The target was NusB from Bacillales, a bacterial transcription antitermination protein. An antibody Fv was placed against a site made of several helices and neighbouring loops. Every structure and binding outcome described here is a prediction, with no experimental measurement behind it.

Target sequence: MNRRWARIRAVQALYQVEMTGIEWKLALQSSLDDEEEADDYLYDVIPGVLEVQQAIDAQIAEQLEHWTLERVGNVDRAVMRLAVYEMQHREDIPVNVALNEAINTAKAFGGNEAGKFVNGVLSNLRNEQKWGAKSEYDSGDH

Starting Fv: VH: EVTLKESGPALVKPTQTLTLTCTFSGFSEEDYVLRFGWIRQPPGKALEWLANIDSNDGKRYNPSLKNRLTISKDTSKNQVVLTMTNMDPVDTATYYCARKRPLYFDVWGQGTMVTVSS VL: DIQMTQSPSSLSASVGDRVTITCLASEDLRGNLAWYQQKPGKAPKLLIYAANQLESGVPSRFSGSGSGTDYTLTISSLQPEDFATYYCQQAYDWTFTFGGGTKVEIK

Here is the predicted structure of the unmutated complex.
């Protein structure tokens, strides 16, 4: 599966889990088109976000000036959670790639305004953290 | 239920190469992401991480031991292999393999004792 | 490398006591800290991940807290099976670093 499509499927599944409480693998299966097969990326990032969601949410919330995380749109929240997971928990994904792909994913679901919102939050988060030796790890898959 | 078992125990002489095999089983269809690490513990001392292998064969080594370590995975045999060159008596320890989540180890093998002596 | 300092190195306690173990990191871990329990002759067992998330099957008397560089494992009412050595662990810099351990012994 193309990684950009995989990010879209991850956001769809994470959104469904949050809105309905269904098990994440069921949410993933319902998000796949006919003939699509989930890859290792999807089997990692969906449960991975859920496992560390509280720590991720705290970091996102630190970057919100006029919003609580609960008031952020549900899709935008899922996009940002996935991006922070990629930045902090995916050794193989460069931080700037995670940021740029999050903006594109947000635009795919909510248009330019969602992209601008996500960019504003995640750019601040990127700039405030020390990012370790990700540059030494190269899978070529983004 | 996921299980991991290290080969051994082993007795090696100084300067020899240690090879340890971890056999894993009990993975379900939900466990498609197969990541592993090796950790050692000298008698009476703290845990020390050695190496990881990711599901895409990405590898990372403890920087202080990087020149001596090689990790590999053969999923067709359900095995993870650690090789450590130029063994020394200070390398005497219990060696563990473990299933790796991105930032922690959730399932551990029982461990195997490796003794390095003349 | 991120250094982990665990304290105390050992403690003696009675069944029913509240036990607190601390772990200090040389850098901000952003809540990415794990705690393990190890009994003599046995492999470590994961208790807590992401600072405060209880691993499945771990008794609720165990809890984790902290942020930034300061983290704490608490056992609210010590049981006979809890006499063990406890380790904290980080991997925020993609290297895995354990604390020196805290041995909890029967008083």
């Amino acid at each position: 599966m193309n990684r950009r499509w995989a990010r879209i499927r991850a956001v769809q599944a994470l959104y469904q889990v949050e809105m309905t409480g269904i098990e994440w693998k069921l949410a993933l299966q319902s998000s796949l088109d006919d003939e699509e097969e989930a890859d290792d990326y999807l089997y990692d990032v969906i449960p991975g976000v859920l496992e560390v969601q509280q720590a991720i949410d705290a970091q996102i919330a630190e970057q919100l000036e006029h919003w609580t995380l609960e008031r952020v749109g549900n899709v935008d929240r899922a996009v940002m959670r996935l991006a922070v997971y990629e930045m902090q928990h995916r050794e193989d994904i460069p931080v700037n790639v995670a940021l740029n792909e999050a903006i594109n994913t947000a635009k795919a679901f909510g248009g330019n305004e969602a992209g601008k919102f996500v960019n504003g939050v995640l750019s601040n988060l990127r700039n405030e953290q020390k990012w370790g030796a990700k540059s030494e790890y190269d899978s070529g898959d983004h | 239920e996921v299980t991991l078992k290290e080969s051994g125990p082993a007795l090696v002489k100084p300067t020899q190469t240690l090879t340890l095999t971890c056999t894993f089983s009990g993975f379900s269809e939900e466990d498609y992401v197969l990541r592993f690490g090796w950790i050692r513990q000298p008698p009476g001392k703290a845990l020390e991480w050695l190496a990881n292998i990711d599901s895409n064969d990405g590898k990372r080594y403890n920087p202080s031991l990087k020149n001596r370590l090689t990790i590999s995975k053969d999923t067709s045999k359900n095995q993870v292999v650690l090789t450590m060159t130029n063994m020394d008596p200070v390398d005497t320890a219990t060696y563990y393999c473990a299933r790796k989540r991105p930032l922690y180890f959730d399932v551990w093998g029982q461990g195997t004792m490796v003794t390095v002596s003349s | 490398d991120i250094q982990m300092t665990q304290s105390p190195s050992s403690l003696s306690a009675s069944v029913g006591d509240r036990v607190t173990i601390t772990c200090l990191a040389s850098e901000d871990l952003r809540g990415n800290l794990a705690w393990y329990q190890q009994k003599p002759g046995k492999a470590p067992k994961l208790l807590i991940y992401a600072a405060n998330q209880l691993e499945s099957g771990v008794p609720s008397r165990f809890s984790g807290s902290g942020s930034g560089t300061d983290y704490t494992l608490t056992i609210s009412s010590l049981q006979p099976e809890d006499f063990a050595t406890y380790y904290c662990q980080q991997a925020y810099d993609w290297t895995f670093t354990f604390g020196g351990g805290t041995k909890v012994e029967i008083k």

The prefixes H: and L: mark the antibody's heavy and light chains, and residues without a prefix belong to NusB. Numbering is sequential along each chain. Each design was built on the baseline, the best sequence up to that point, and compared with it.

## Design 1

L:Q53K replaced a CDR-L2 glutamine that hydrogen-bonded to Q54. The substitution was predicted to destabilize the complex greatly and was discarded. No reliable pose emerged, so the lysine's contacts were unknown, although the hydrogen bond may have mattered in the starting arrangement.

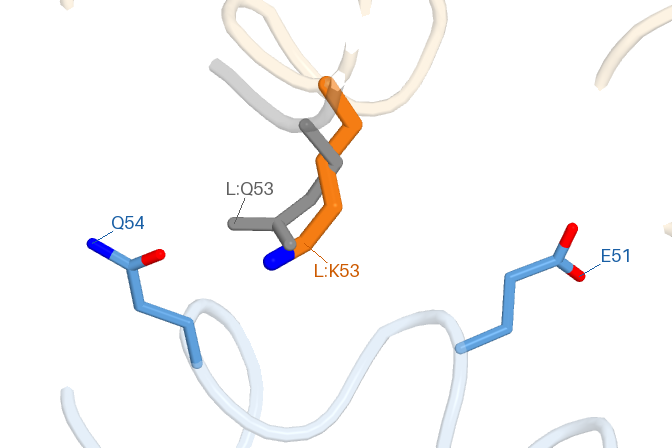
L:Q53K near E51 and Q54, with the old side chain in gray, the new one in orange and target residues in blue. Dashes in these pictures mark polar contacts in a single prediction; the description keeps to bonds found in a majority of the models.

## Design 2

L:R30Y + L:W94L changed two loops. The CDR-L1 arginine had lain against Q59 and Q129 and hydrogen-bonded to the E128 backbone, while the CDR-L3 tryptophan had covered Q88 through E91.

The pair was predicted to stabilize the complex and became the baseline. The pose shifted, placing L:Y30 against A58, Q59 and E62, and L:L94 against Q88 and W131. Elsewhere, H:N56 gained a hydrogen bond to D92. An aromatic ring along the helix and a smaller hydrophobic group beside W131 may have seated the Fv better, but neither substitution was tested alone.

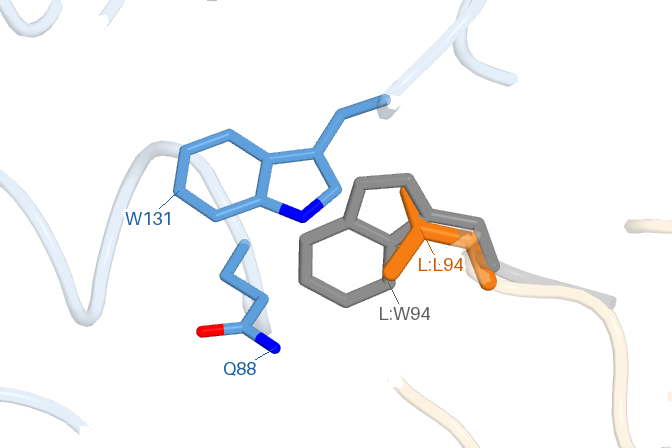
L:W94L beside Q88 and W131, with the old binder overlaid on the new pose.

## Design 3

H:G58K + L:Y92K introduced two lysines. The CDR-H2 glycine had only grazed E91 and S135, whereas the CDR-L3 tyrosine had contacted Q59, K130 and W131, with a hydrogen bond from its backbone to W131.

Strong destabilization of the complex was predicted, and both were dropped. The pose was too uncertain to interpret, leaving either lysine a possible cause.

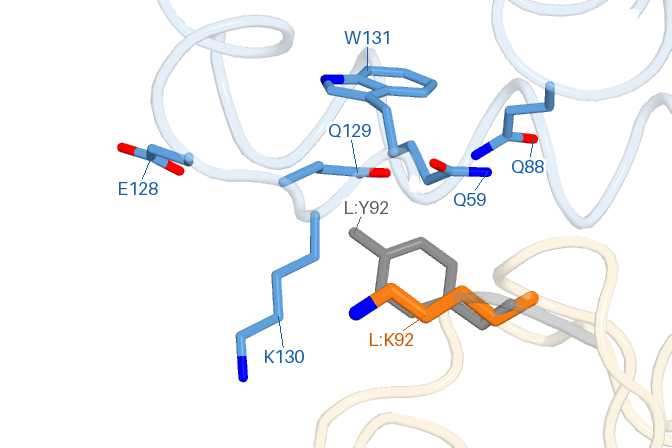
L:Y92K among Q59, Q88 and the loop from E128 to W131.

## Design 4

H:Y32R + L:Q53K altered a CDR-H1 tyrosine that rested on W24, K25 and Y43, and a glutamine that by now only brushed Q54.

Together they were predicted to stabilize the complex, and both were carried forward. H:R32 lay against D40 and Y43, forming a salt bridge with D40 and hydrogen bonds to Y43 and the A38 backbone. L:K53 hardly reached Q54, so the arginine's fit to this acidic patch was the likelier source of the gain. The contrast with design 1 suggests that a substitution's cost can depend on the pose and the accompanying changes.

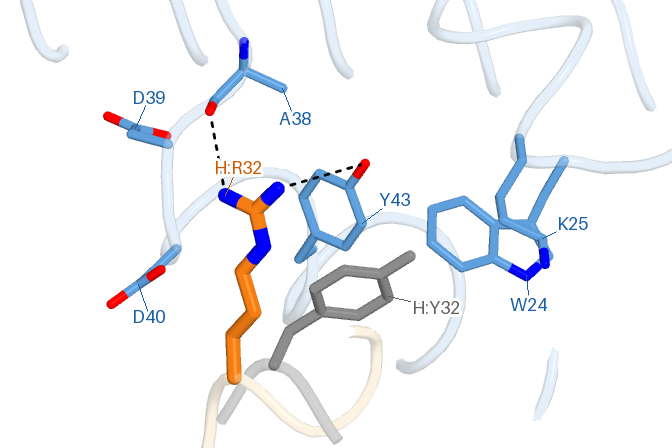
H:Y32R with W24, K25, A38, D39, D40 and Y43.

## Design 5

In H:R60V + L:Y30F, the CDR-H2 arginine had formed a salt bridge with E91 and a hydrogen bond to the W131 backbone. The tyrosine had lain along A58, Q59 and E62, hydrogen-bonding to E62.

This combination was predicted to destabilize the complex and was set aside. Valine still touched E91 and phenylalanine kept the helix contacts, but the polar interactions were gone. Either loss could have been responsible.

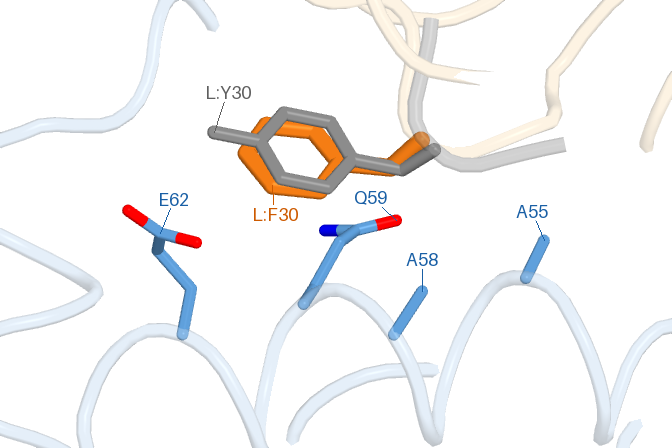
L:Y30F against A55, A58, Q59 and E62.

## Design 6

H:D54S + H:R60T changed two CDR-H2 residues that met E91. The aspartate had hydrogen-bonded to its backbone, close to the like-charged D92, and the arginine had paired with its side chain.

The prediction was a less stable complex, so the baseline stood. Serine still touched E91, while threonine contacted A133. H:R35 and H:K100 gained salt bridges to E91, apparently without compensating. Together with design 5, this pointed to a role for the reach and charge of H:R60.

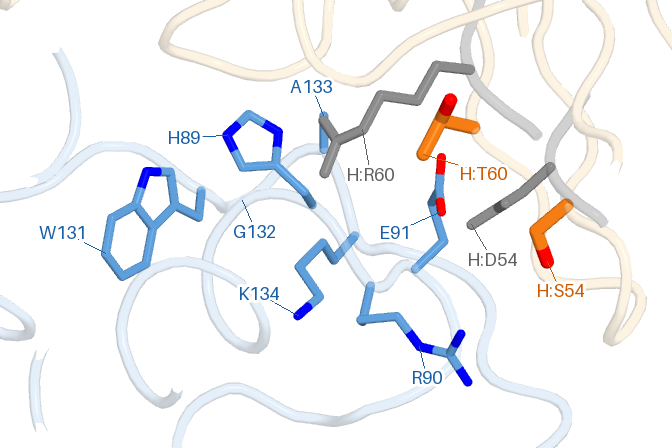
H:D54S + H:R60T near H89 to E91 and W131 to K134.

## Design 7

L:Y30K exchanged the ring lying on A58, Q59 and E62 for a flexible, positively charged side chain. Predicted stability was essentially unchanged, and tyrosine stayed. Lysine touched A58 and formed a salt bridge with E62, which plausibly offset the lost ring contacts.

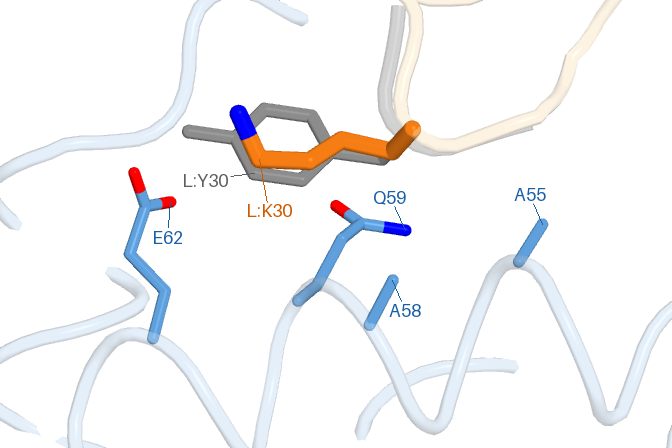
L:Y30K beside A55, A58, Q59 and E62.

## Design 8

L:Y30F + L:D93T removed the hydroxyl bonded to E62 and replaced a CDR-L3 aspartate at the fringe of K130 and W131.

The pair was predicted neither to stabilize nor to destabilize the complex appreciably, and was not kept. Phenylalanine preserved the ring contacts, and threonine remained peripheral. The hydroxyl thus looked dispensable, making H:R60V the likelier liability in design 5.

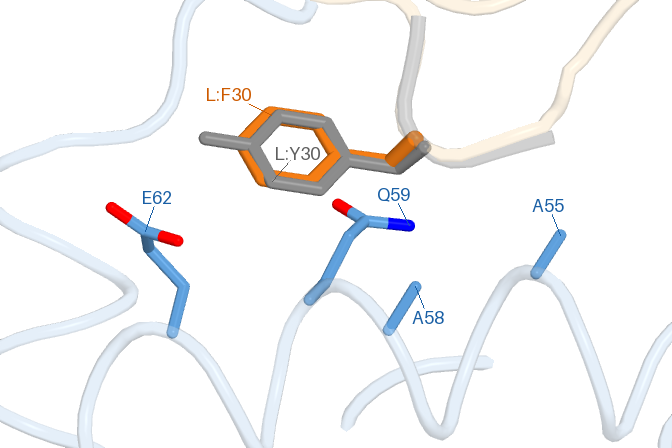
L:Y30F along the helix bearing A55, A58, Q59 and E62.

## Design 9

H:L103K replaced a CDR-H3 leucine nestled against V52 and H89. It was predicted to destabilize the complex severely and was rejected. Lysine kept contact with H89 but lost V52. A charged group is costly to remove from water, and this one gained no salt bridge, which probably explained the penalty.

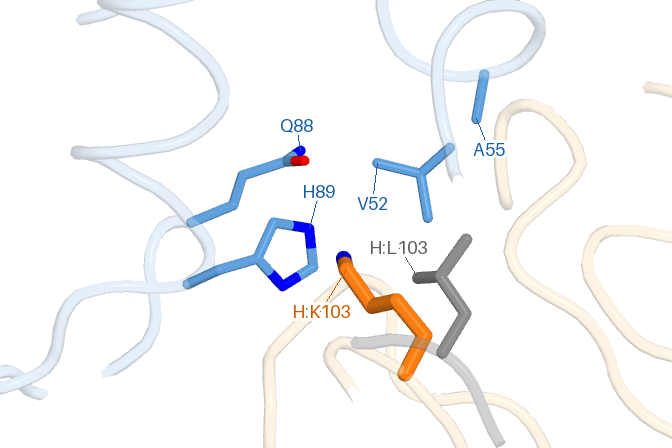
H:L103K among V52, A55, Q88 and H89.

## Design 10

H:L103I + L:Y92S reshaped the leucine on V52 and H89 and shortened the tyrosine on Q59, K130 and W131.

Little change in stability was predicted, and the baseline was retained. Isoleucine contacted V52, serine only skimmed Q88, and H:P102 gained contact with Y85. The ring of L:Y92 therefore seemed inessential, at least in this pairing.

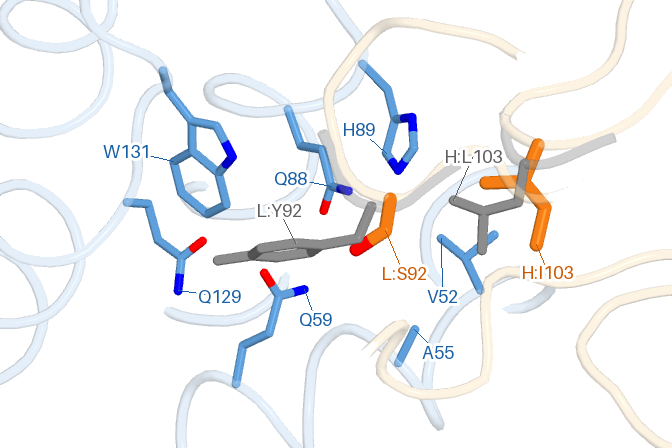
H:L103I + L:Y92S with V52, Q59, Q88, H89 and W131.

## Design 11

L:E27D + L:N32G trimmed two CDR-L1 residues. The glutamate had formed a salt bridge with K130, and the asparagine had made glancing contact with A55, Q59 and Q88.

The complex was predicted to be about as stable as before, so neither was adopted. Aspartate preserved the salt bridge, while glycine made no consistent contact. Charge seemed to matter more than length opposite K130.

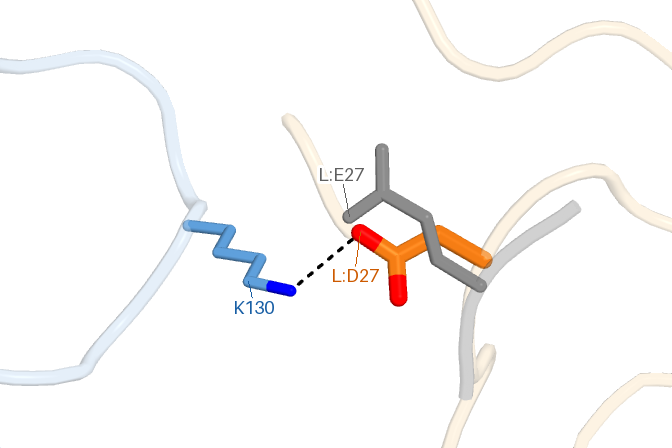
L:E27D next to K130.

## Design 12

H:R32W + L:K53H replaced the arginine engaging A38, D40 and Y43 and the lysine at the edge of Q54.

These substitutions were predicted to destabilize the complex and were dropped. Tryptophan rested on Y43 without the arginine's salt bridge or hydrogen bonds, and histidine remained marginal. As in design 4, the D40 patch appeared to prefer a positive hydrogen-bond donor to aromatic bulk.

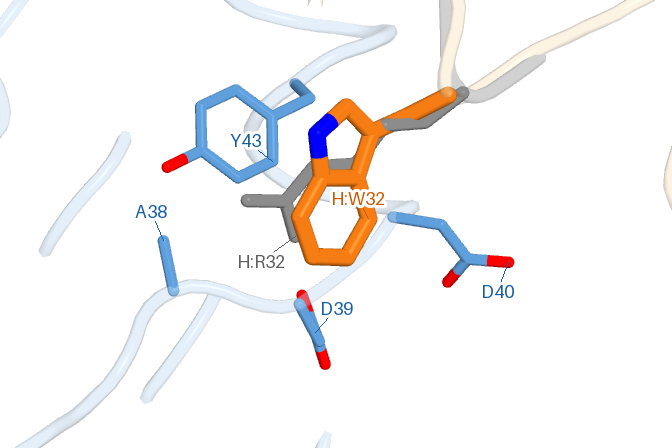
H:R32W facing A38, D39, D40 and Y43.

## Design 13

H:Y104M + L:Y92P removed two tyrosines. The first, in CDR-H3, had touched and hydrogen-bonded to E51, and the second had contacted Q59, K130 and W131.

A large loss of stability was predicted, leaving the baseline in place. Both new residues made only faint contact. Since serine had been tolerated in place of L:Y92, the lost E51 bond or proline's constraint on the backbone seemed likelier causes than the missing light-chain ring.

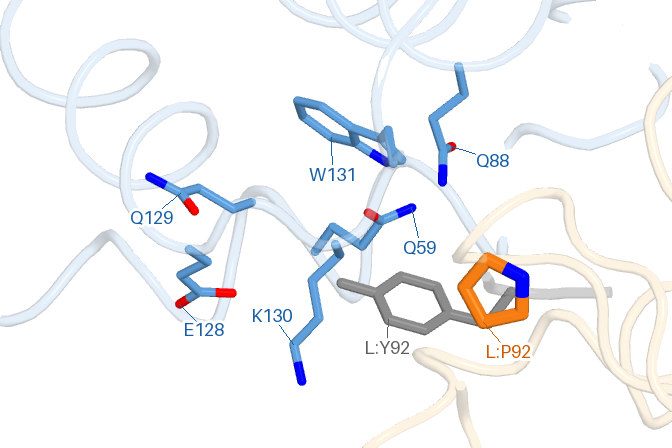
L:Y92P near Q59, Q88 and E128 to W131.

## Design 14

L:G31L added a side chain where a CDR-L1 glycine had scarcely reached A55. This single substitution was predicted to stabilize the complex and entered the baseline. Leucine settled against Q54, A55 and A58, and the adjacent L:N32 gained a hydrogen bond to Q88. The two small alanines probably offered both room and nonpolar surface for leucine to cover.

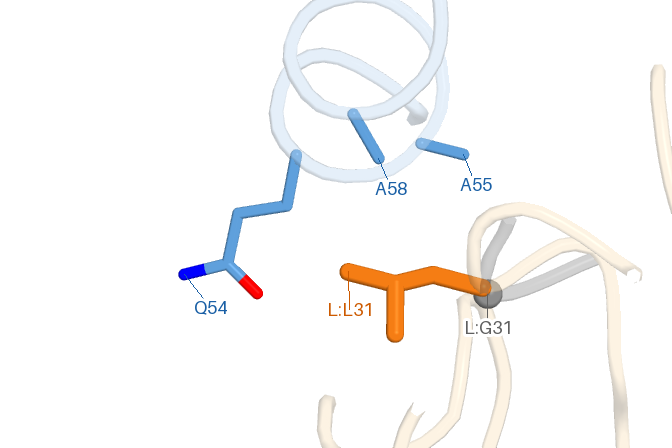
L:G31L beside Q54, A55 and A58.

## Design 15

L:N32P replaced the asparagine now hydrogen-bonded to Q88. Proline was predicted to destabilize the complex sharply and was discarded. It only grazed A55, and hydrogen bonds from H:R32 to Y43 and from H:D54 to the E91 backbone also disappeared. Glycine had been tolerated here on an earlier baseline, so loop distortion may have mattered beyond the lost Q88 bond.

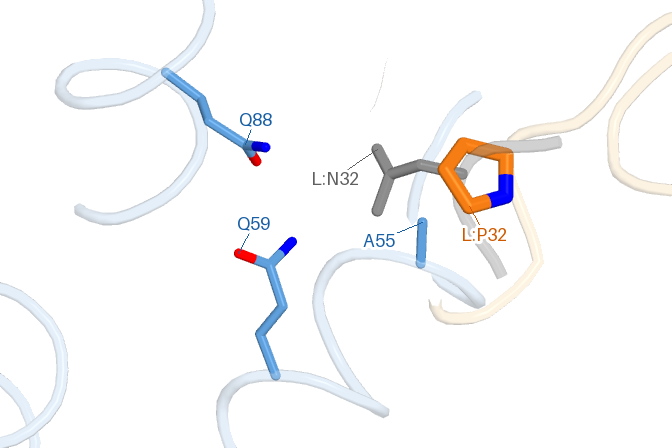
L:N32P with A55, Q59 and Q88.

## Design 16

H:L103G removed the side chain lying on V52 and H89. Predicted stability hardly moved, and leucine was retained. Glycine made only slight contact with H89, while L:N32 gained a hydrogen bond to Q59. This suggested that the penalty in design 9 came from introducing lysine rather than from losing leucine.

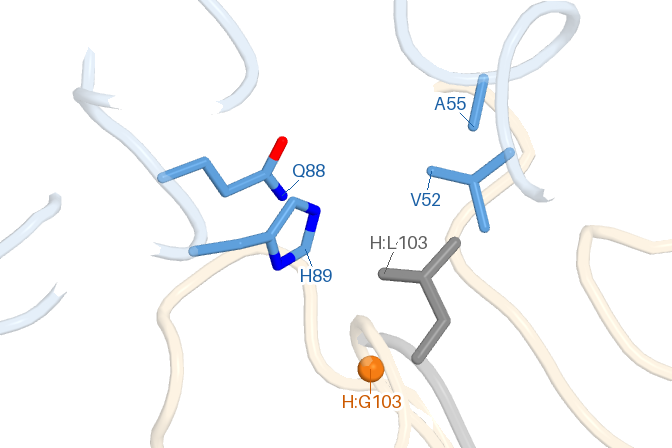
H:L103G near V52, A55, Q88 and H89.

## The resulting Fv

Design 14 was the best overall. It carried H:Y32R + L:R30Y + L:G31L + L:Q53K + L:W94L, which together were predicted to stabilize the complex greatly relative to the start.

Final Fv: VH: EVTLKESGPALVKPTQTLTLTCTFSGFSEEDRVLRFGWIRQPPGKALEWLANIDSNDGKRYNPSLKNRLTISKDTSKNQVVLTMTNMDPVDTATYYCARKRPLYFDVWGQGTMVTVSS VL: DIQMTQSPSSLSASVGDRVTITCLASEDLYLNLAWYQQKPGKAPKLLIYAANKLESGVPSRFSGSGSGTDYTLTISSLQPEDFATYYCQQAYDLTFTFGGGTKVEIK

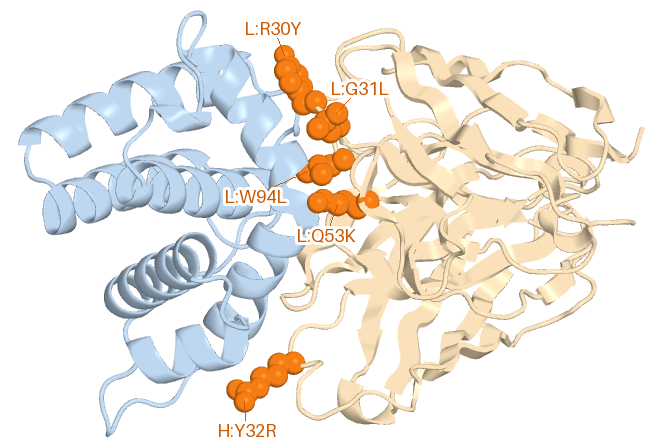
The whole final complex, with the target in pale blue, the binder in pale orange and side chains that differ from the start as orange spheres.

On the heavy chain, the predictions favored arginines facing NusB's acidic patches, with H:R32 near D40 and Y43 and H:R60 at E91, although this evidence came from paired substitutions. They were also consistent with keeping a hydrogen-bond donor, H:Y104, at E51. Salt bridges from H:R35 to D44 and from H:R101 to E51 were present, but those residues were never varied.

On the light chain, they favored a hydrophobic side chain at L:31 over A55 and A58, the only gain traced to a single substitution. They also supported an aromatic ring or lysine at L:30, leucine at L:94 beside W131, and either acidic residue at L:27 opposite K130.

The predictions argued against lysine at H:103 and proline at L:32 and, less certainly, against lysine or proline at L:92. All three positions accepted a small residue, so avoiding an unsuitable charge or backbone constraint there appeared more important than preserving every contact.